# Editing a minibinder against a ricin B lectin domain-containing protein

The target is a ricin B lectin domain-containing protein from Actinoplanes.

Target sequence: MFSGKRQVYLLPRNSEATFALDKAGRMTLSEDFGDRALFVLTPVRDDKFWIRTAKVRSGGEALCVTVKGKSVVTAGCDTTTESQLFRFRRTGESNGKPTYTIRTGKDIYLVQDPDGKLGNTGTGVAAVQIGEGTPDIDTPFVLPDRGKATLPALD

Starting binder sequence: QSPESLAEQQLERNLAEAEPLLREALRVMAAARANGQMSPEVDQYRRAFLRNYAEGNPPEEGRRILEQLKEAVRRN

The predicted pose of the binder on its target:
């Protein structure tokens, strides 16, 4: 799943709603499990990954999940944009599948926020600064394998 | 073919067979919402179906839960 060749959901543990883009390119919670929920974890450098759109395109190109303040959005992929570079840390298991936290920078975590109390973004998703030893507000994700990633049609 | 390639092929079959189940479940849920039939019982089967679908499991369990969802809608 971390090869850049598989598409996955970003599914919060014990949730029926997965991370998915809305039509404006913002990350939301969705029970639709459609194309807007499919992402490719693409290694960039060190232990850092892009979260690229597997199906969604803008101008024929995949987009990168991007943190802007507390909002989680998409933008054109750029290896020099630190808010597009994520680390995945194994946290445990859910039904025999590994769980991970998703972090950018030092301590900015992607979290489910359905009642807006963490980020007040209006989308049910937020990027939140979490200090060490603050376990109950992070979001562990399962990353269900949804098959081979589709290559872009553009050369 | 390697054992990993065979496992990937089985996953692709599972996902392909599950896709029409998801589409039907979403139609059933949408109709239930429109008709005021989203009782706690219907909601329980909705959650169970979605969790099972997302995990990429073989389609037999998804079919079973989908039938339970439909029966719950009819009761409500």
């Amino acid at each position: 799943m971390f090869s850049g060749k598989r598409q996955v959901y970003l599914l919060p543990r014990n949730s029926e709603a997965t991370f998915a883009l809305d039509k404006a390119g913002r990350m939301t919670l969705s029970e639709d499990f459609g194309d807007r929920a499919l992402f490719v974890l693409t290694p960039v450098r060190d232990d850092k990954f892009w979260i690229r759109t597997a199906k969604v395109r803008s101008g024929g190109e995949a987009l990168c999940v991007t943190v802007k303040g507390k909002s989680v959005v998409t933008a054109g992929c750029d290896t020099t944009t630190e808010s597009q570079l994520f680390r995945f840390r194994r946290t445990g298991e859910s039904n025999g599948k590994p769980t991970y936290t998703i972090r950018t920078g030092k301590d900015i975590y992607l979290v489910q926020d359905p009642d807006g109390k963490l980020g007040n973004t209006g989308t049910g998703v937020a990027a939140v600064q979490i200090g060490e030893g603050t376990p109950d507000i992070d979001t562990p994700f399962v990353l269900p394998d949804r098959g081979k990633a589709t290559l872009p049609a553009l050369d | 073919q390697s054992p990993e390639s065979l496992a990937e092929q089985q996953l692709e079959r599972n996902l392909a067979e599950a896709e029409p189940l998801l589409r039907e479940a979403l139609r059933v849920m949408a109709a239930a919402r429109a008709n005021g039939q989203m009782s706690p019982e219907v909601d329980q089967y909705r959650r169970a179906f979605l969790r099972n679908y997302a995990e990429g499991n073989p389609p037999e369990e998804g079919r079973r839960i989908l039938e339970q969802l439909k029966e719950a809608v009819r009761r409500n």

Every structure and every change in binding described here is a computed prediction, not a measurement.

1. The predicted binding outlook for L50->D is strongly negative relative to the starting design, which is the first incumbent, or best design so far. Binder L50, in helix 2, rests against target E16, E31 and F33, whereas the aspartate variant has no reliable pose. A likely reason is that the edit removes nonpolar surface from an aromatic ring and puts a negative charge near two glutamates.

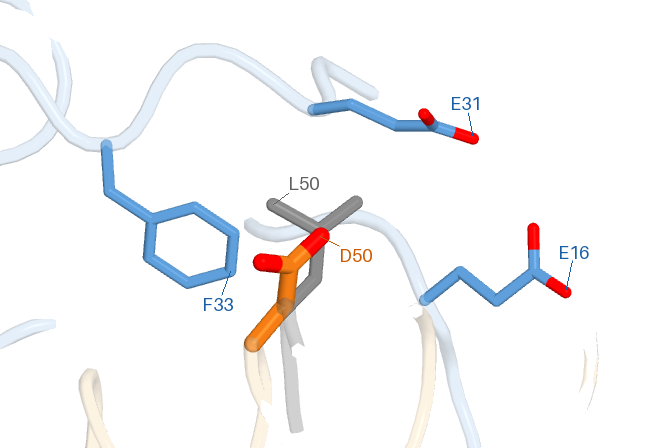
L50->D beside target E16, E31 and F33, with the old side chain gray, the new one orange and target residues blue. Each close-up shows one of several predicted models, with close polar atoms joined by dashes; the description keeps to bonds found in a majority of the models.

2. With E12->A + L15->H, predicted binding weakens sharply. In helix 1, position 12 gives up a glancing contact with target K148, while H15 still lies against target R146, as the leucine does. Binder E8 also stops packing against target R6. The more polar histidine may be a poor substitute for leucine, but the effects of the two edits cannot be separated.

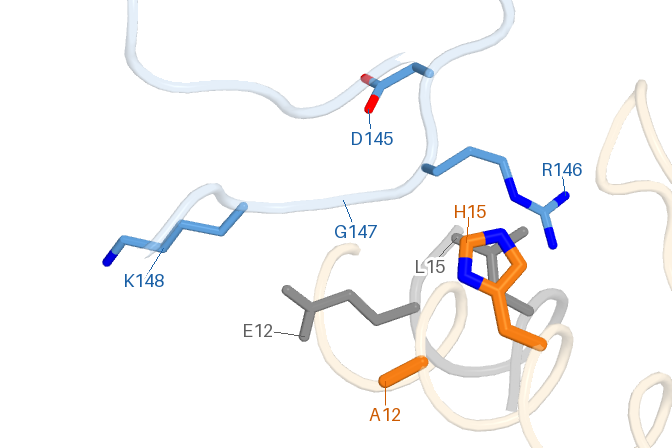
E12->A + L15->H with target D145, R146, G147 and K148.

3. The computed effect of E17->L is to leave target engagement comparable to the incumbent's. Neither side chain at this helix 1 position makes a lasting contact with the target, which probably explains why exchanging a charge for a hydrocarbon matters so little. The edit is not kept.

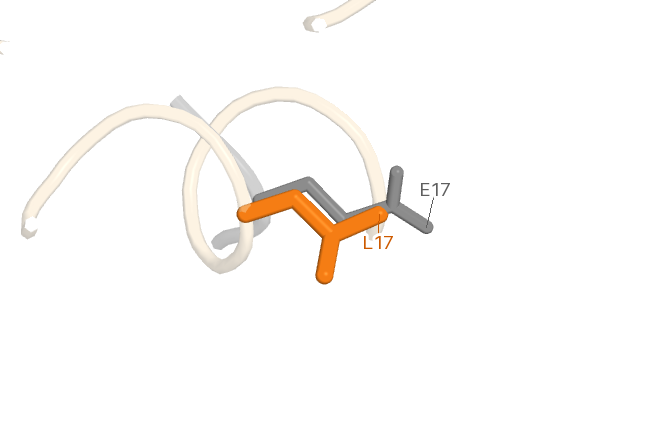
E17->L, with no target residue near enough to draw.

4. The predicted outcome of E12->N + Y53->I is a large loss of affinity. Binder Y53, in helix 2, packs against target F33 and R146 and hydrogen-bonds to R146 through both backbone and side chain, whereas binder E12 only grazes target K148. The variant cannot be placed with confidence. Losing the tyrosine's ring and hydroxyl is a plausible cause, though N12 may contribute.

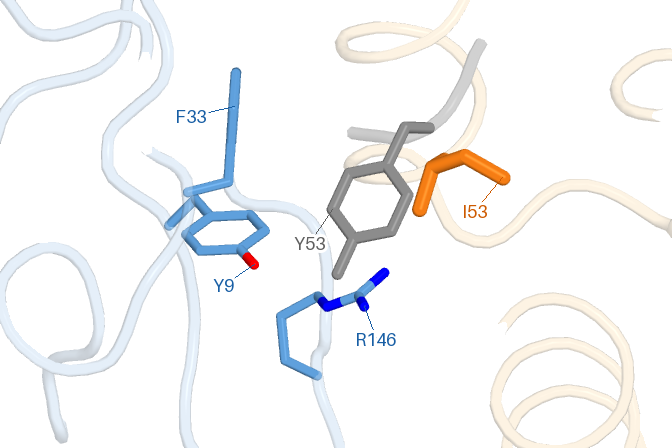
Y53->I with target Y9, F33 and R146.

5. What the E55->S variant does to modelled binding is essentially nothing. Binder E55, in helix 2, leans on target K97, while the shorter serine only brushes K97 and R146. Elsewhere, binder R51 gains a hydrogen bond to the backbone of target N14, and binder L11 loses its packing against target D145. These changes may offset one another, and the incumbent stays.

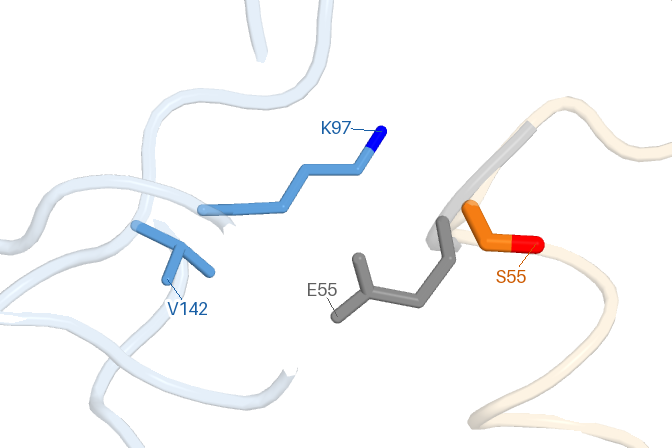
E55->S with target K97 and V142.

6. For L15->Y, the computed binding outlook is strongly negative. Binder L15 sits against target R146, and with tyrosine in its place no dependable pose emerges. Arginine has a hydrocarbon stem that can pack with an aliphatic side chain, and a longer, rigid phenol may not fit the same space.

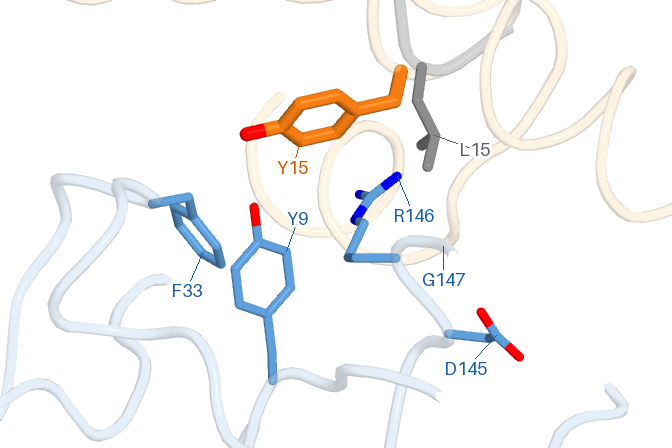
L15->Y with target Y9, F33, D145, R146 and G147.

7. With R51->T, binding is expected to weaken. Both arginine and threonine at this helix 2 position touch target S15 and E16 only lightly, and binder R46 even gains a salt bridge to target E16, so the contacts do not explain the loss. Threonine branches at its beta carbon and is less favorable in a helix, which is one possible cost.

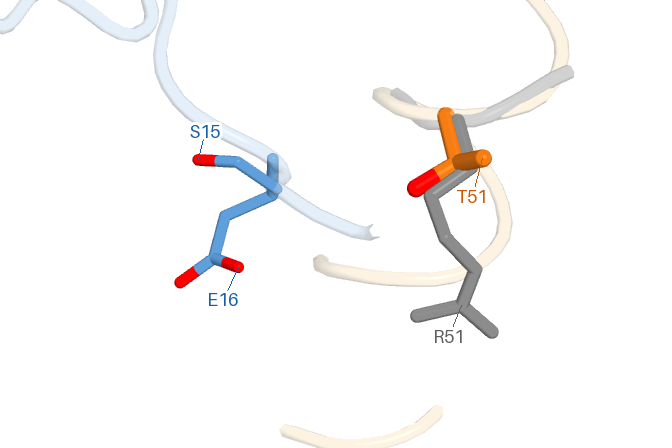
R51->T with target S15 and E16.

8. The effect of R46->E is predicted target engagement on a par with the incumbent's. The edit replaces a salt bridge from helix 2 to target E31 with two neighboring negative charges. Binder R33 also loses its bridge to E31, and binder L50 ceases to pack against target E16 and E31. That all this is tolerated suggests that these contacts contribute little. The incumbent keeps R46.

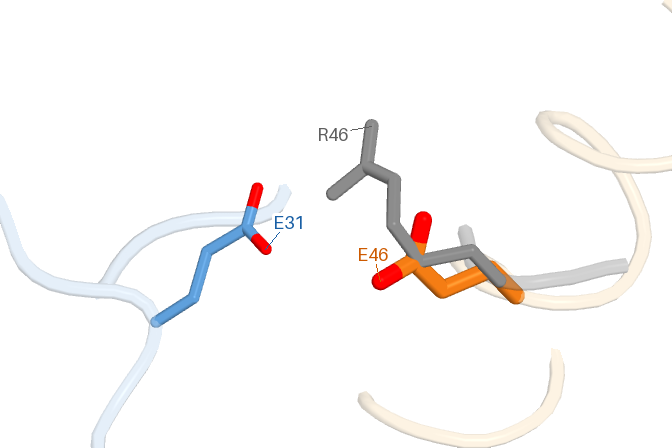
R46->E beside target E31.

9. For L11->K, the prediction is a large loss of affinity. Binder L11, in helix 1, packs against target D145. Lysine might seem a natural partner for an aspartate, yet the variant finds no convincing pose. The site may depend on leucine's shape and nonpolar surface, and nearby target R6 could oppose an added positive charge.

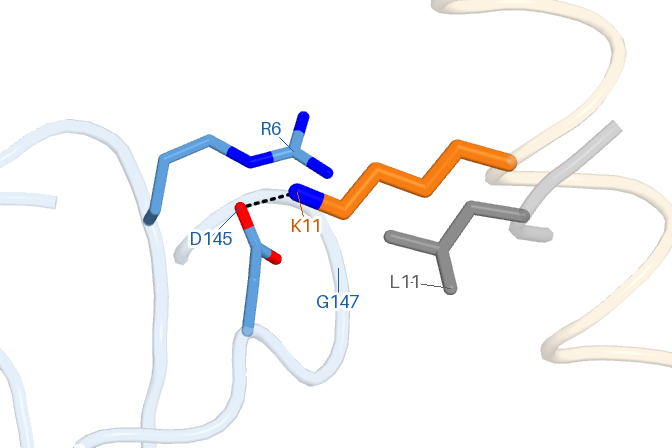
Binder L11->K with target R6, D145 and G147.

10. What the L50->F variant does to predicted binding is reduce it. Phenylalanine keeps the contact with target F33 but not those with E16 and E31, and the salt bridge from binder R33 to target E31 disappears. Variant 8 loses the same contacts without penalty, so they are an incomplete explanation. The larger, flat ring may simply fit against F33 less well than leucine does.

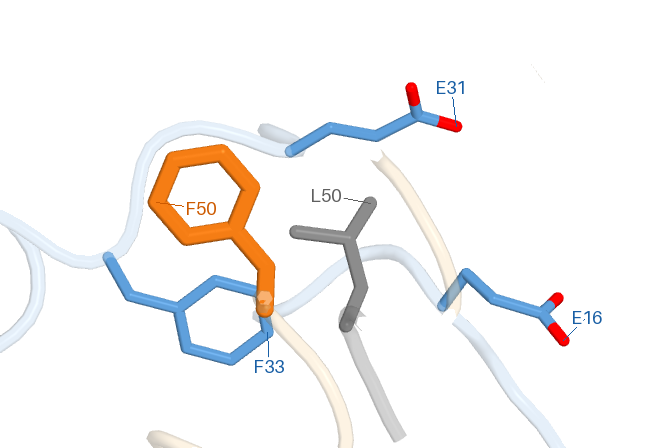
L50->F with target E16, E31 and F33.

11. The modelled binding outlook for L15->W is strongly negative. Where leucine lies against target R146, tryptophan leaves the binder without a trustworthy pose. Together with the tyrosine result, this suggests that position 15 has little room for a large aromatic side chain, even one that offers more nonpolar surface.

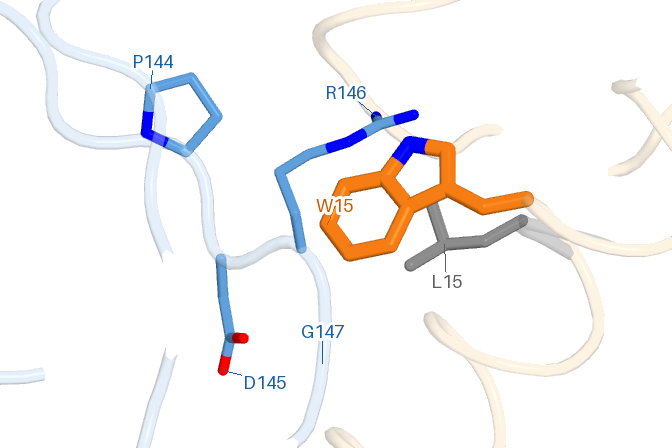
L15->W laid onto the incumbent's pose, with target P144, D145, R146 and G147.

12. With E8->R + L50->F, computed binding weakens. In helix 1, R8 still packs against target R6, but like charges now meet where E8 forms a salt bridge. F50 again retains only target F33. Elsewhere, binder E12 gains a bridge to target R6, and binder R46 packs against target E31. L50->F alone gives a similar outcome, so the charge reversal has no clear cost of its own.

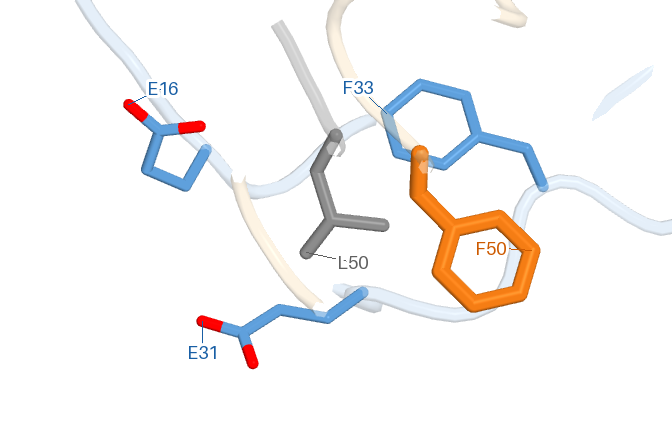
The L50->F edit of this pair, with target E16, E31 and F33.

13. The effect of A7->E on modelled target engagement is negligible. Position 7, in helix 1, has no persistent target contact with either side chain. The salt bridge between binder R33 and target E31 is lost again, further evidence that it is dispensable. The starting design remains the incumbent.

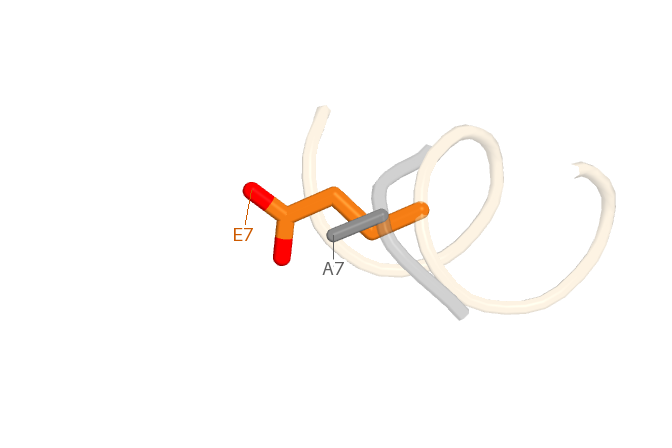
A7->E, with no target residue close enough to show.

14. The predicted outcome of E19->K + P58->G is a gain of affinity. Neither position 19, in helix 1, nor position 58, in a loop, is in steady contact with the target before or after. Binder A54, however, gains packing against target L11, while binder R33 loses its bridge to target E31. The benefit is presumably indirect: glycine may free the loop to let helix 2 settle, or lysine may improve the charge balance. Neither edit can be credited alone, and both pass into the new incumbent.

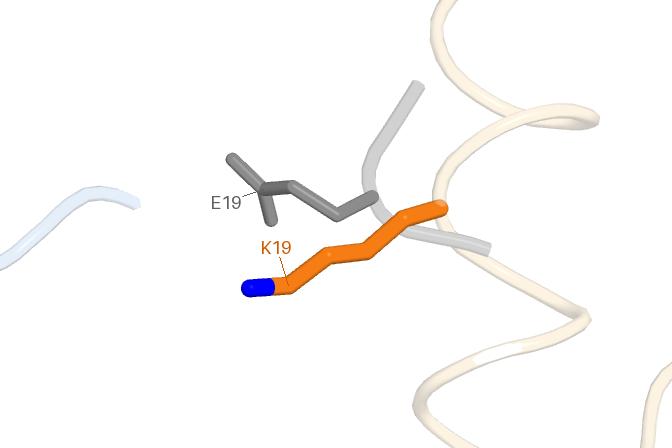
E19->K, with no target residue within drawing range.

15. For L50->E, the predicted binding outlook is strongly negative against the new incumbent. Leucine's packing against target E16, E31 and F33 gives way to an unreliable pose. Glutamate is longer than the aspartate of variant 1 and fares similarly, suggesting that the trouble is negative charge in an acidic and aromatic neighborhood rather than reach.

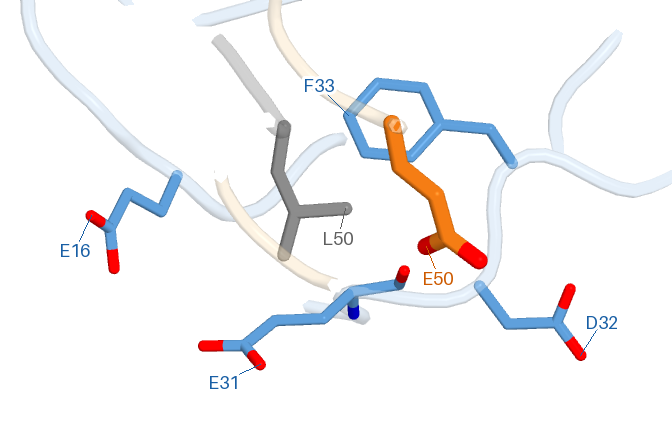
L50->E with target E16, E31, D32 and F33.

16. With L15->I, modelled binding weakens. Isoleucine preserves the packing against target R146, while binder A54 gains a hydrogen bond from its backbone to R146 and loses its recently acquired contact with target L11. Because the two side chains are isomers, the result points to shape: moving the branch nearer the backbone may alter how the helices sit on the target.

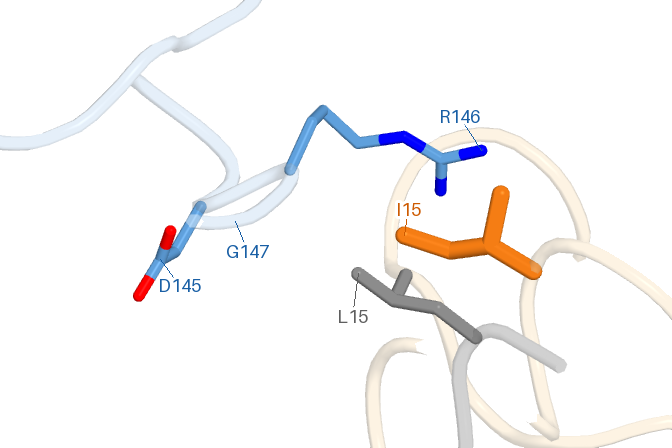
L15->I with target D145, R146 and G147.

17. The computed effect of L26->Y is improved target engagement. Binder L26, in helix 1, makes no stable target contact, but tyrosine hydrogen-bonds to the backbone of target E31 and F33. Its ring probably supplies the reach that brings a hydroxyl to this loop, a gain that appears to outweigh the lost packing of binder A54 against target Y9. Y26 joins K19 and G58 in the incumbent.

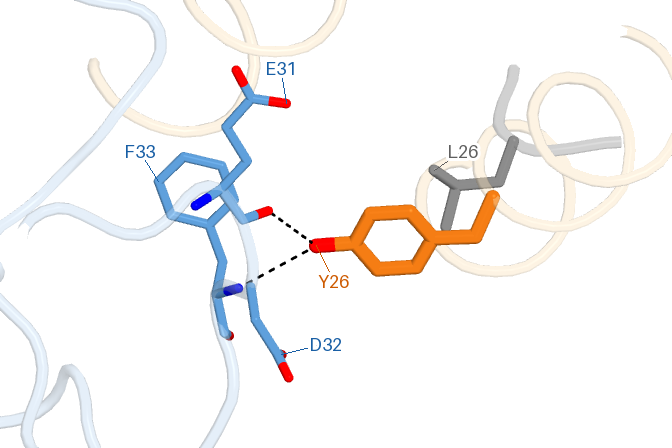
L26->Y with target E31, D32 and F33.

18. For Q10->E + N76->Q, the prediction is no appreciable change in affinity. Position 10 lies in helix 1 and position 76 at the binder's C terminus, and neither engages the target consistently in either design. These modest changes away from the contact surface seem to matter little, and neither is carried forward.

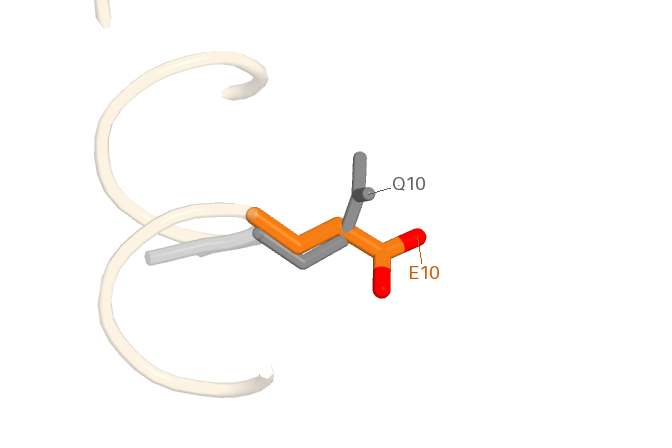
Q10->E, with no target residue near enough to include.

19. What the Y53->I + E55->L variant does to expected binding is reduce it. I53 keeps the packing against target F33 and its backbone hydrogen bond to target R146, but loses the tyrosine's packing and side-chain bond to R146. In the incumbent, E55 hydrogen-bonds to target N95 and, through its backbone, to K97; L55 instead packs against target L11, N95 and K97. Binder R51 gains hydrogen bonds to target S94 and the backbone of P12 and S15, while binder Y26 loses its bond to target F33. The new contacts apparently fail to compensate, though neither edit is tested alone. The incumbent stands.

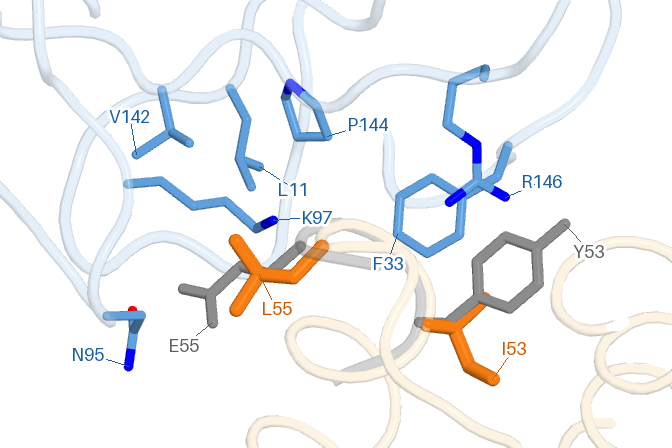
Y53->I + E55->L with target residues including L11, F33, N95, K97 and R146.

The best design overall is variant 17, which carries E19->K + L26->Y + P58->G. It is predicted to bind far better than the starting design, and its interface is modelled with confidence.

Final binder sequence: QSPESLAEQQLERNLAEAKPLLREAYRVMAAARANGQMSPEVDQYRRAFLRNYAEGNGPEEGRRILEQLKEAVRRN

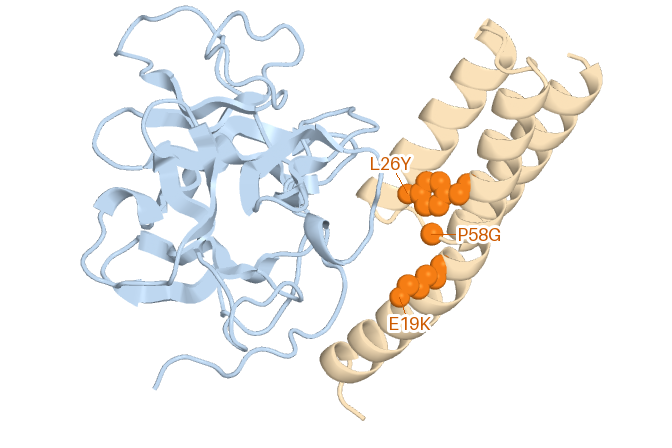
The final complex, with the target pale blue, the binder pale orange and the side chains that differ from the start as orange spheres.

The predictions favor a binder whose two helices fit closely against the target's loops around F33 and R146. In helix 1, they favor leucine at position 11 against target D145 and at position 15 against target R146, with tyrosine at position 26 reaching the backbone of target E31 and F33. In helix 2, they favor leucine at position 50 against target F33, and arginine over threonine at position 51, along target N14, S15 and E16. Tyrosine at position 53, spanning target F33 and R146, also appears important, although that evidence comes from paired edits.

Binder L22 and A54 add packing around target F33, A54 also meets target L11, and binder R47 lies against target E16. Binder E55 and N57 supply hydrogen bonds in the region of target N95 and K97. Of these binder positions only 55 is varied, and it tolerates serine in the starting design. Away from the contacts, K19 and G58 are favored as a pair.

The predictions argue against an acid or phenylalanine at binder position 50, lysine at position 11, and a large aromatic or even isoleucine at position 15. Salt bridges to target E31 appear dispensable, so the priority is well-fitted leucines and tyrosines that reach hydrogen-bond partners, ahead of pairing surface charges.